Scientist: The target is a YdhG-like domain-containing protein from Actinomycetes.

Target sequence: MPAPKVASVEEFFARLDDVQRPHVEALRALSLEAAEGTEIVEALKFNVPAYAAQTMVWTLQVFKNHCSVRFPVAFFVDRRDEAIAAGYDAIEGALKIRWDQEVPEAIVRRLLAERVDDYEAGHTAWSTPGQRTRPKT

Starting minibinder: MSYIDREISRLEKALAKAKNSDALDRQFDVFIYLHSQKGLTKEQKRRLEKIIDELQRLSLEID

Folding the sequences together gives this model.
């Protein structure tokens, strides 16, 4: 059976449980902060909140045991060290925050600001593990 | 067979083998990349829509 569909970003947040909601709402607040004054807007994509301009810039996801902030691999793979040193799990394209962890707001704020700069420098295509890192402007 | 067809097939196989959230998480990156490509055929779009439906279902079930 497919996952339950939501009709809007607001419905996505309304369906979160009491543990998930404060985590994902903190990430949403940081996302809206980072997007302020840019062409990036919040939208529903793939049944989750996405922050996009002409292409997707980052997205928020909910898993069984954690939430994630998802970035292109070319941006994030080399920016994992600070989060790992702070005790957070990270894969090539996503920072993972378990439900028993606090949201690392300073780290997330910095990553989102850096990703906005990365996008505005022309790195608009989504990358995967193994794809070549694009140079910044 | 096109590059996109080969990558969709690779993603379908990887999804069938995904056993943990890290493996699943990586498949979201591949999906987003493929979905963003220009000139996708109707069949390629259909395959990708089946893939994202399964990814979303598993994301709430796999540890």
């Amino acid at each position: 059976m497919p996952a339950p569909k939501v009709a809007s970003v607001e419905e996505f947040f309304a369906r979160l449980d009491d543990v998930q909601r404060p985590h994902v709402e903190a990430l949403r607040a940081l996302s809206l902060e980072a997007a302020e004054g840019t062409e990036i807007v919040e939208a529903l994509k793939f049944n989750v909140p996405a922050y996009a301009a002409q292409t997707m810039v980052w997205t928020l996801q909910v898993f069984k045991n954690h939430c994630s902030v998802r970035f292109p691999v070319a941006f994030f793979v080399d920016r994992r060290d600070e989060a790992i040193a702070a005790g957070y799990d990270a894969i090539e394209g996503a920072l993972k925050i378990r439900w028993d962890q606090e949201v690392p707001e300073a780290i997330v704020r910095r990553l989102l600001a850096e990703r906005v700069d990365d996008y505005e420098a022309g790195h608009t295509a989504w990358s995967t593990p193994g794809q070549r890192t694009r140079p910044k402007t | 067979m096109s590059y996109i067809d080969r990558e969709i097939s690779r993603l379908e196989k990887a999804l069938a083998k995904a056993k943990n959230s890290d493996a699943l998480d990586r498949q979201f990156d591949v999906f987003i990349y493929l979905h963003s490509q220009k000139g996708l055929t109707k069949e390629q779009k259909r395959r990708l829509e089946k893939i994202i439906d399964e990814l979303q279902r598993l994301s709430l079930e796999i540890d």

Colleague: Every structure and binding outcome here is a prediction from a modelled interface, not a measurement.

Scientist: So if I give the binder glutamate in place of Asp25 and glutamine in place of Leu60, does binding go down?

Colleague: No, predicted binding goes up, making this design the reference, the best so far and the basis for further substitutions. The longer Glu25 keeps the salt bridge to target Arg70 and trades one with target Lys96 for hydrogen bonds to target His66 and Ser68. Binder Gln60 adds a hydrogen bond to the target's Val62 backbone, so either substitution may help.

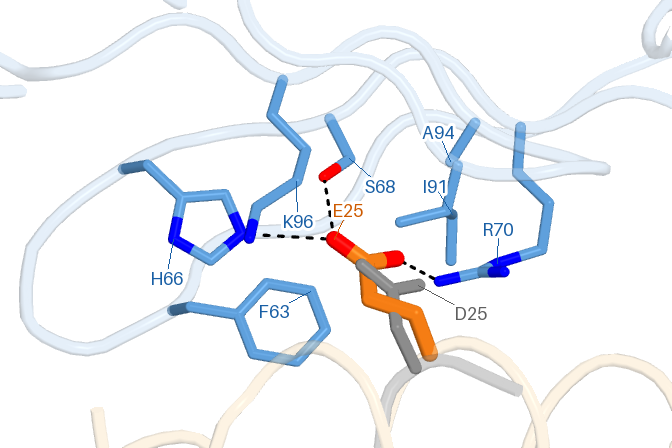
Glutamate (orange) in place of binder Asp25 (gray), with target residues including His66, Ser68 and Arg70 in blue. The close-ups each come from a single predicted structure, whose polar contacts are dashed; the text goes by what most predictions agree on, which may be fewer bonds.

Scientist: How do glutamine in place of Glu25 and leucine in place of Ile62 affect the binder's recognition of the target?

Colleague: Predicted recognition suffers. Neutral Gln25 still hydrogen-bonds to target Ser68 and Arg70 but cannot form the salt bridge, a likely cause. Binder position 62 only grazes the target either way.

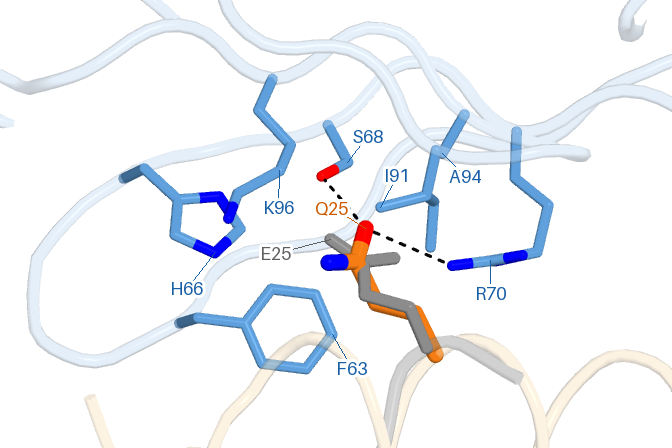
Glutamine in place of binder Glu25, with target His66, Ser68 and Arg70.

Scientist: Is a binder with glutamine in place of Glu7, methionine in place of Phe28, asparagine in place of Gln56 and leucine in place of Gln60 predicted to improve on the reference?

Colleague: No, it is roughly equal, so the reference stays. Met28 still rests against target Gln61 and Arg70, and Asn56 keeps the hydrogen bond to the target's Phe46 backbone. Leu60 meets target Val62 through packing instead of hydrogen bonding, while position 7 makes no lasting contact.

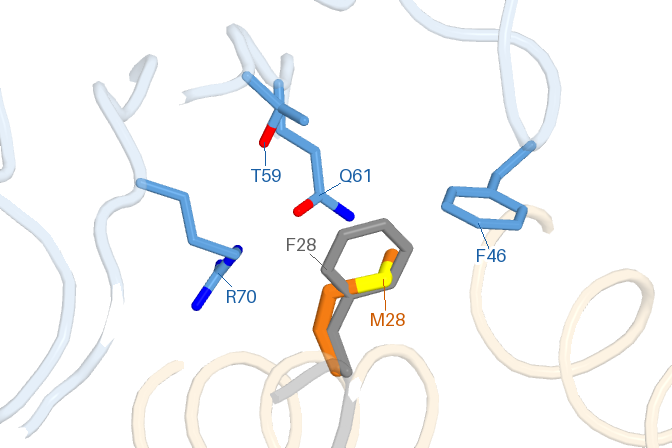
Methionine in place of binder Phe28, with target Gln61 and Arg70.

Scientist: With lysine in place of Arg26, glutamate in place of both Ile32 and Asp53, and tyrosine in place of Asp63, does the binder hold on differently?

Colleague: Yes, it loses much of its predicted hold. Binder Ile32 lies against target Phe46, Met56 and Trp126, while glutamate keeps only the last, and its charge probably suits that hydrophobic patch poorly. Position 26 also loses its salt bridge to target Glu92, and position 63 its hydrogen bond to target Asn65.

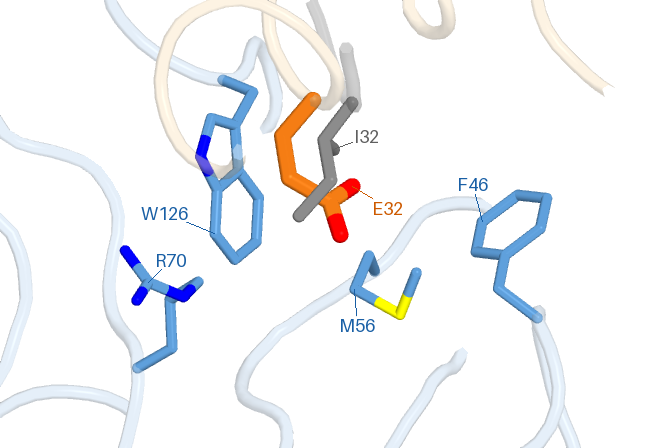
Glutamate in place of binder Ile32, with target Phe46, Met56 and Trp126.

Scientist: Could asparagine in place of Gln56 and histidine in place of Glu61 cost the binder some grip?

Colleague: No, the modelled grip stays as before, and neither is kept. The shorter amide still reaches the target's Phe46 backbone, and binder position 61 remains at the fringe of the interface.

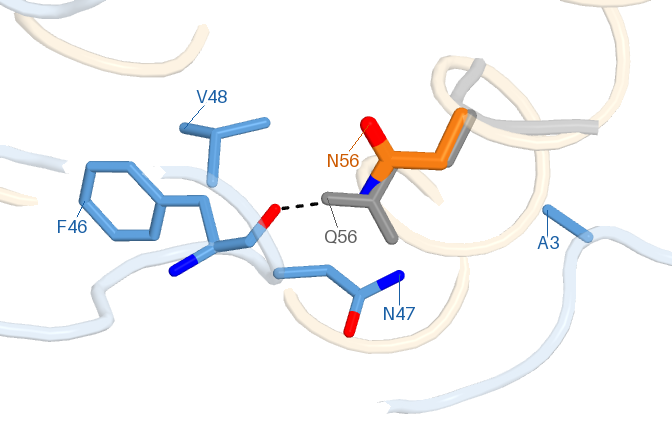
Asparagine in place of binder Gln56, with target Phe46 and Asn47.

Scientist: Do isoleucine in place of Asp22 and leucine in place of Phe31 strengthen the binder's hold?

Colleague: No, predicted binding gets much weaker. Position 22 loses its salt bridge to target Lys96 and its packing against target Ile91. Leu31 still meets target Phe46, so I suspect the missing acid, though the lost aromatic ring could matter too.

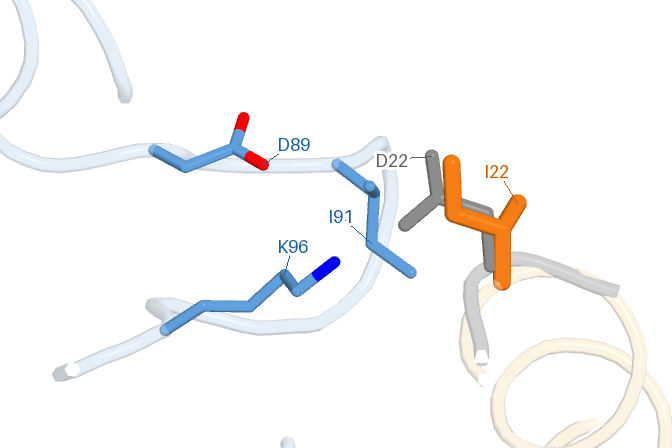
Isoleucine in place of binder Asp22, with target Asp89, Ile91 and Lys96.

Scientist: So if I give the binder isoleucine in place of Asp22, aspartate in place of Glu25, and valine in place of both Arg26 and Ser59, does binding go down?

Colleague: Yes, it is predicted to drop sharply. The binder shifts, and none of these positions keeps a stable contact. Their salt bridges to target Lys96, Arg70 and Glu92 disappear, suggesting that this charged cluster helps position the binder's second helix.

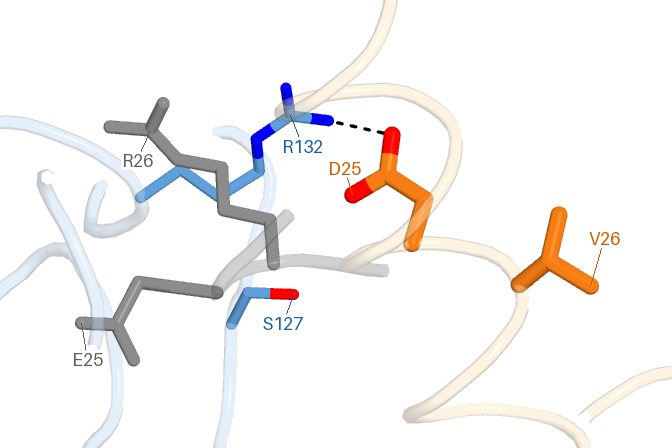
Aspartate in place of binder Glu25 and valine in place of Arg26, with the old binder overlaid on the new pose and target Ser127 and Arg132 shown.

Scientist: What do tyrosine in place of Leu24 and threonine in place of Gln56 do to the binder's recognition of the target?

Colleague: Predicted recognition suffers badly. Tyr24 still leans on target Phe63, while the short, branched Thr56 hydrogen-bonds to target Asn47 instead of the target's Phe46 backbone. Some packing along the binder's second helix also goes, but the contacts don't clearly explain so large a loss.

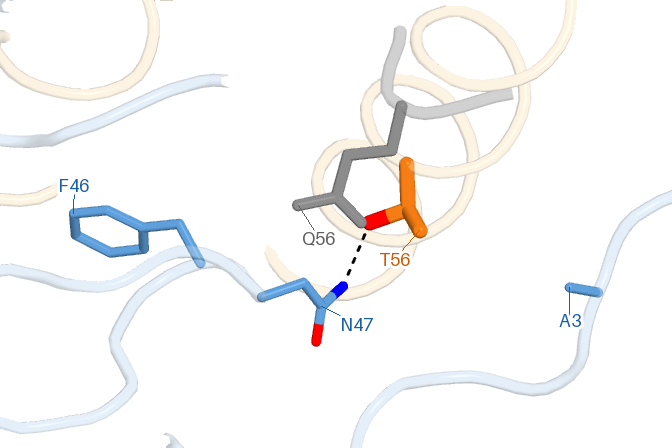
Threonine in place of binder Gln56, with target Ala3, Phe46 and Asn47.

Scientist: Would you tell me whether a binder with tyrosine in place of Arg26 and methionine in place of Asp29 is predicted to beat the reference?

Colleague: No, it is a step backward. The salt bridges from position 26 to target Glu92 and from position 29 to target Arg70 both vanish. Met29 gains hydrophobic contact with target Val73 and Pro129, apparently too little to compensate.

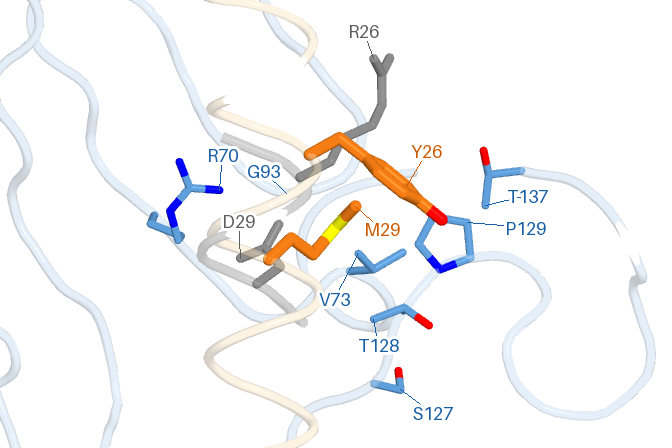
Tyrosine in place of binder Arg26 and methionine in place of Asp29, with target Arg70, Val73 and Pro129.

Scientist: If we put leucine in place of Ser21 and histidine in place of Val30, does the binder hold on any differently?

Colleague: Yes, its computed hold is far weaker. Leu21 exchanges a hydrogen bond to target Lys96 for packing against target Phe63 and His66. His30 only brushes target Thr128, where valine sits snugly. Either change could be responsible.

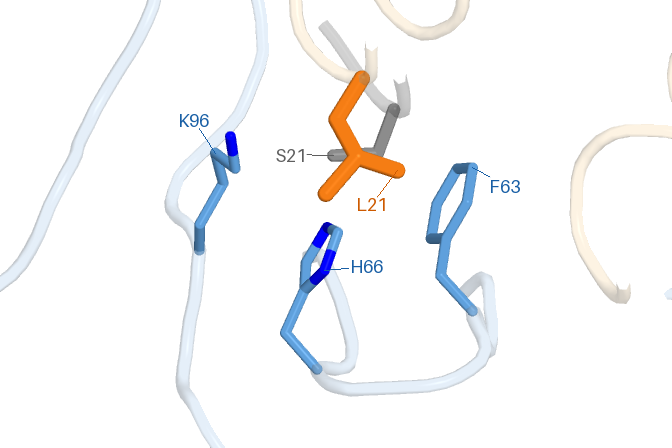
Leucine in place of binder Ser21, with target Phe63, His66 and Lys96.

Scientist: Could tryptophan in place of Phe28 and asparagine in place of Ser59 cost the binder some grip?

Colleague: No, the predicted grip tightens, and this design becomes the reference. Trp28 keeps contact with target Gln61 and reaches target Phe46 and Phe63. Asn59, like serine, touches target Phe63 and makes a backbone-to-backbone hydrogen bond with target Lys64. The larger ring plausibly fills this aromatic region better, though its effect isn't isolated.

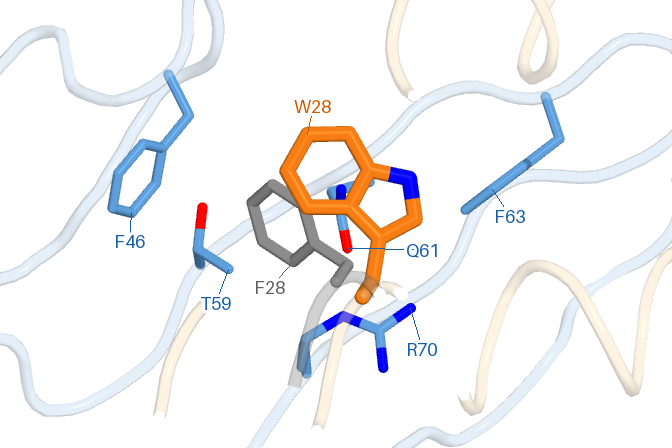
Tryptophan in place of binder Phe28, with target Phe46, Gln61 and Phe63.

Scientist: Do arginine in place of Lys13, phenylalanine in place of Ile32, proline in place of Lys38 and histidine in place of Ile52 strengthen the binder's hold?

Colleague: Yes, predicted binding strengthens, and all four enter the reference. Phe32 covers target Phe46, Met56 and Trp126 and adds target Arg70. His52 stays against target Phe46 and takes over the hydrogen bond to its backbone from binder Gln56, which turns to target Asn47. Both substitutions may contribute, even as binder Trp28 leaves target Phe46. Positions 13 and 38 make no lasting contact.

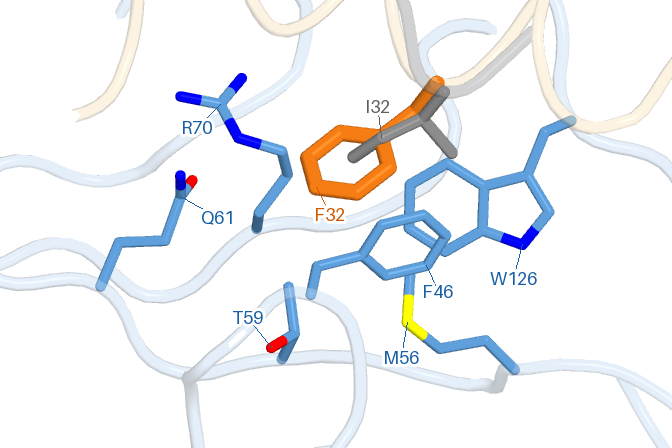
Phenylalanine in place of binder Ile32, with target Phe46, Met56, Arg70 and Trp126.

Scientist: So if I give the binder leucine in place of Tyr33 and glutamate in place of Asp53, does binding go down?

Colleague: No, predicted binding holds steady, and the reference stands. Leucine covers target Ser127 and Thr128 as tyrosine does. Position 53 loses its salt bridge to target Lys5, which therefore looks dispensable.

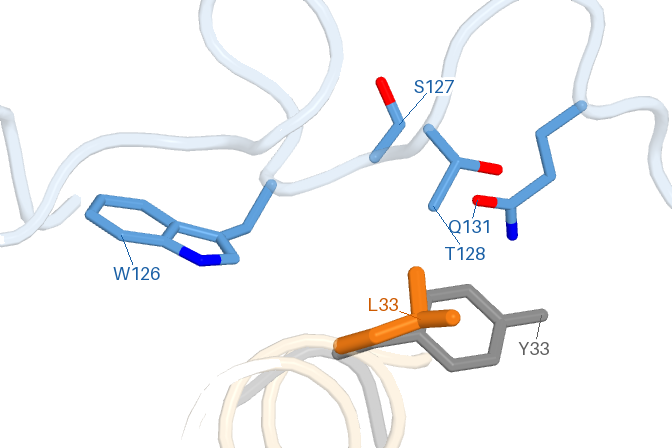
Leucine in place of binder Tyr33, with target Ser127 and Thr128.

Scientist: I wonder how aspartate in place of Glu25 and proline in place of Phe32 affect the binder's recognition of the target.

Colleague: Modelled recognition suffers greatly. The shorter Asp25 keeps the salt bridge to target Arg70 but loses the hydrogen bonds to target His66 and Ser68. Pro32 loses contact with target Arg70 and, lacking a backbone amide hydrogen, may also disrupt the binder's second helix.

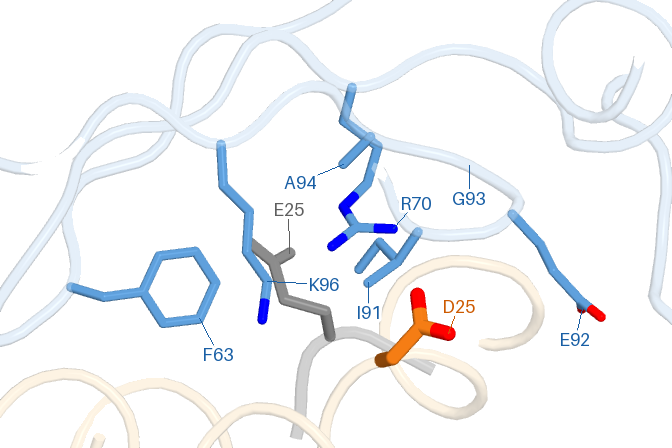
Aspartate in place of binder Glu25, with target Arg70, Ile91 and Lys96.

Scientist: Is a binder with isoleucine in place of Phe32, glutamate in place of Gln44, asparagine in place of Gln56 and serine in place of Asn59 a predicted improvement?

Colleague: No, it falls behind the reference. Ile32 doesn't reach target Arg70, and Asn56 loses the hydrogen bond to target Asn47, so shorter reach may now matter at both positions. Ser59 preserves asparagine's contacts, and position 44 stays off the interface.

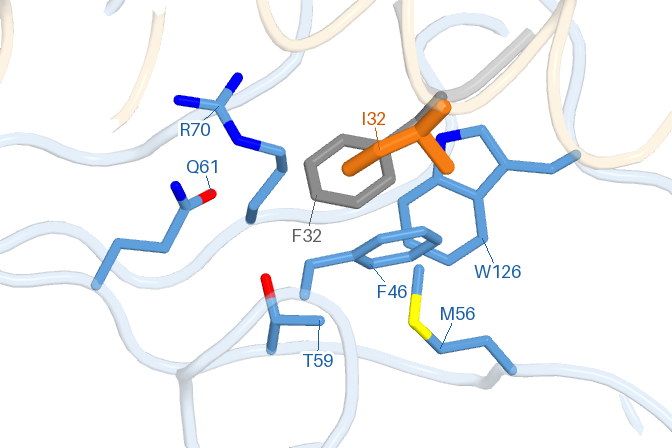
Isoleucine in place of binder Phe32, with target Phe46, Met56, Arg70 and Trp126.

Scientist: With lysine in place of Glu25 and arginine in place of Asn59, does the binder hold on differently?

Colleague: Yes, its predicted hold falls steeply. The binder moves, losing position 25's polar network and position 59's backbone bond to target Lys64. Lysine is probably repelled by target Arg70 and Lys96, and the bulky arginine may also fit poorly.

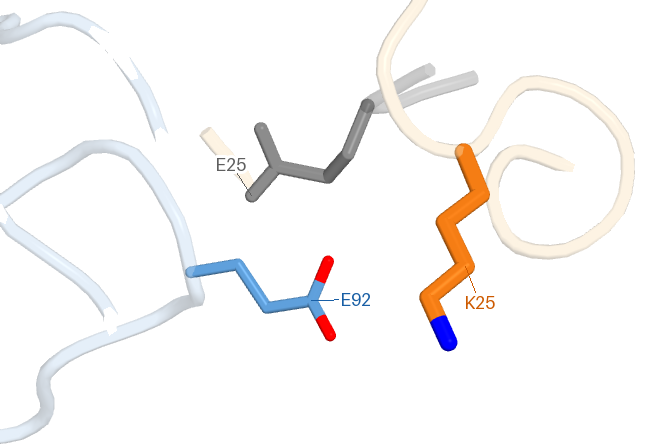
Lysine in place of binder Glu25, with the old binder overlaid on the new pose and target Glu92 shown.

Scientist: Could asparagine in place of both Glu25 and His52 cost the binder some grip?

Colleague: Yes, the computed grip loosens greatly. Asn25 hydrogen-bonds to target His66, Ser68 and Arg70 but has no salt bridge, again suggesting that charge matters. Asn52 also all but lets go of target Phe46.

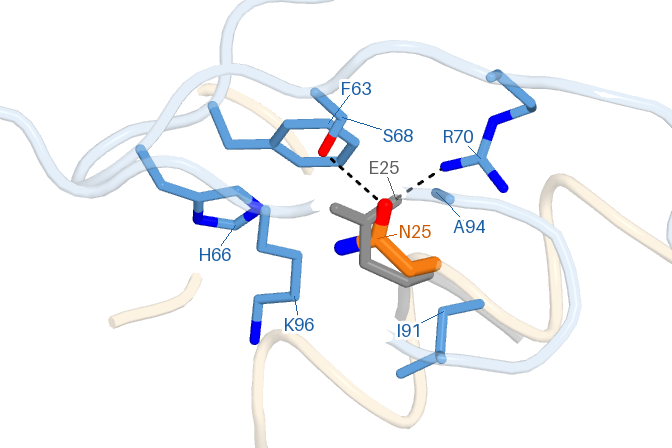
Asparagine in place of binder Glu25, with target His66, Ser68 and Arg70.

Scientist: Do glutamine in place of Asn59 and phenylalanine in place of Ile62 strengthen the binder's hold?

Colleague: No, predicted binding gets far weaker. Gln59 keeps the old contacts and adds a hydrogen bond to the target's Val62 backbone, while Phe62 stays peripheral. Binder Asp22 slips off target Ile91, but the contacts don't account for such a fall.

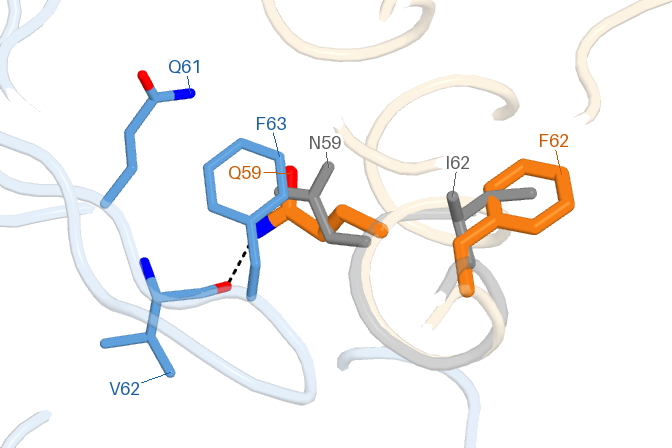
Glutamine in place of binder Asn59 and phenylalanine in place of Ile62, with target Gln61, Val62 and Phe63.

Scientist: Which design is best overall?

Colleague: The current reference, predicted to bind far better than the start. It carries Arg13, Glu25, Trp28, Phe32, Pro38, His52, Asn59 and Gln60.

Final sequence: MSYIDREISRLERALAKAKNSDALERQWDVFFYLHSQPGLTKEQKRRLEKIHDELQRLNQEID

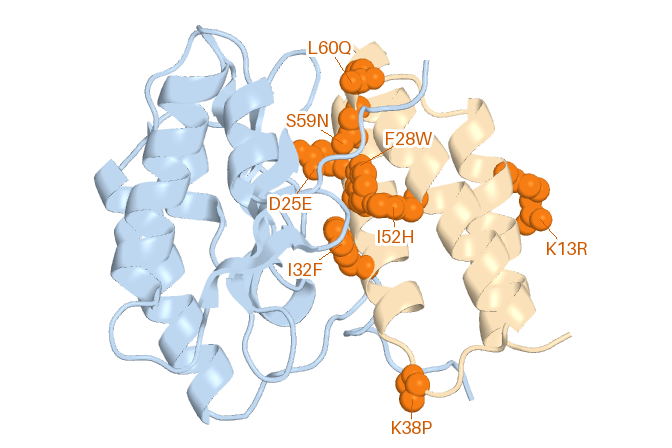
The final complex, with the target pale blue, the binder pale orange and side chains that differ from the start as orange spheres.

Scientist: What does this target want from a binder?

Colleague: The substitutions come in groups, so individual roles are inferred. The predictions favor a second helix that matches the target's charges. Glutamate at 25 has both the charge for target Arg70 and the reach for target His66 and Ser68. Binder Ser21 and Asp22 engage target Lys96, binder Arg26 pairs with target Glu92, and binder Asp29 with target Arg70.

They also favor large aromatics, with tryptophan at 28 against target Gln61 and Phe63, and phenylalanine at 32 against target Phe46, Met56 and Trp126. On the third helix, histidine at 52 offers target Phe46 both packing and a hydrogen bond, and a compact polar residue at 59 sits beside target Phe63. Positions 33 and 53 look more tolerant.

The predictions argue against neutral or positive residues at 25, hydrophobic replacements at 21, 22, 26 or 29, glutamate or proline at 32, and long side chains at 59.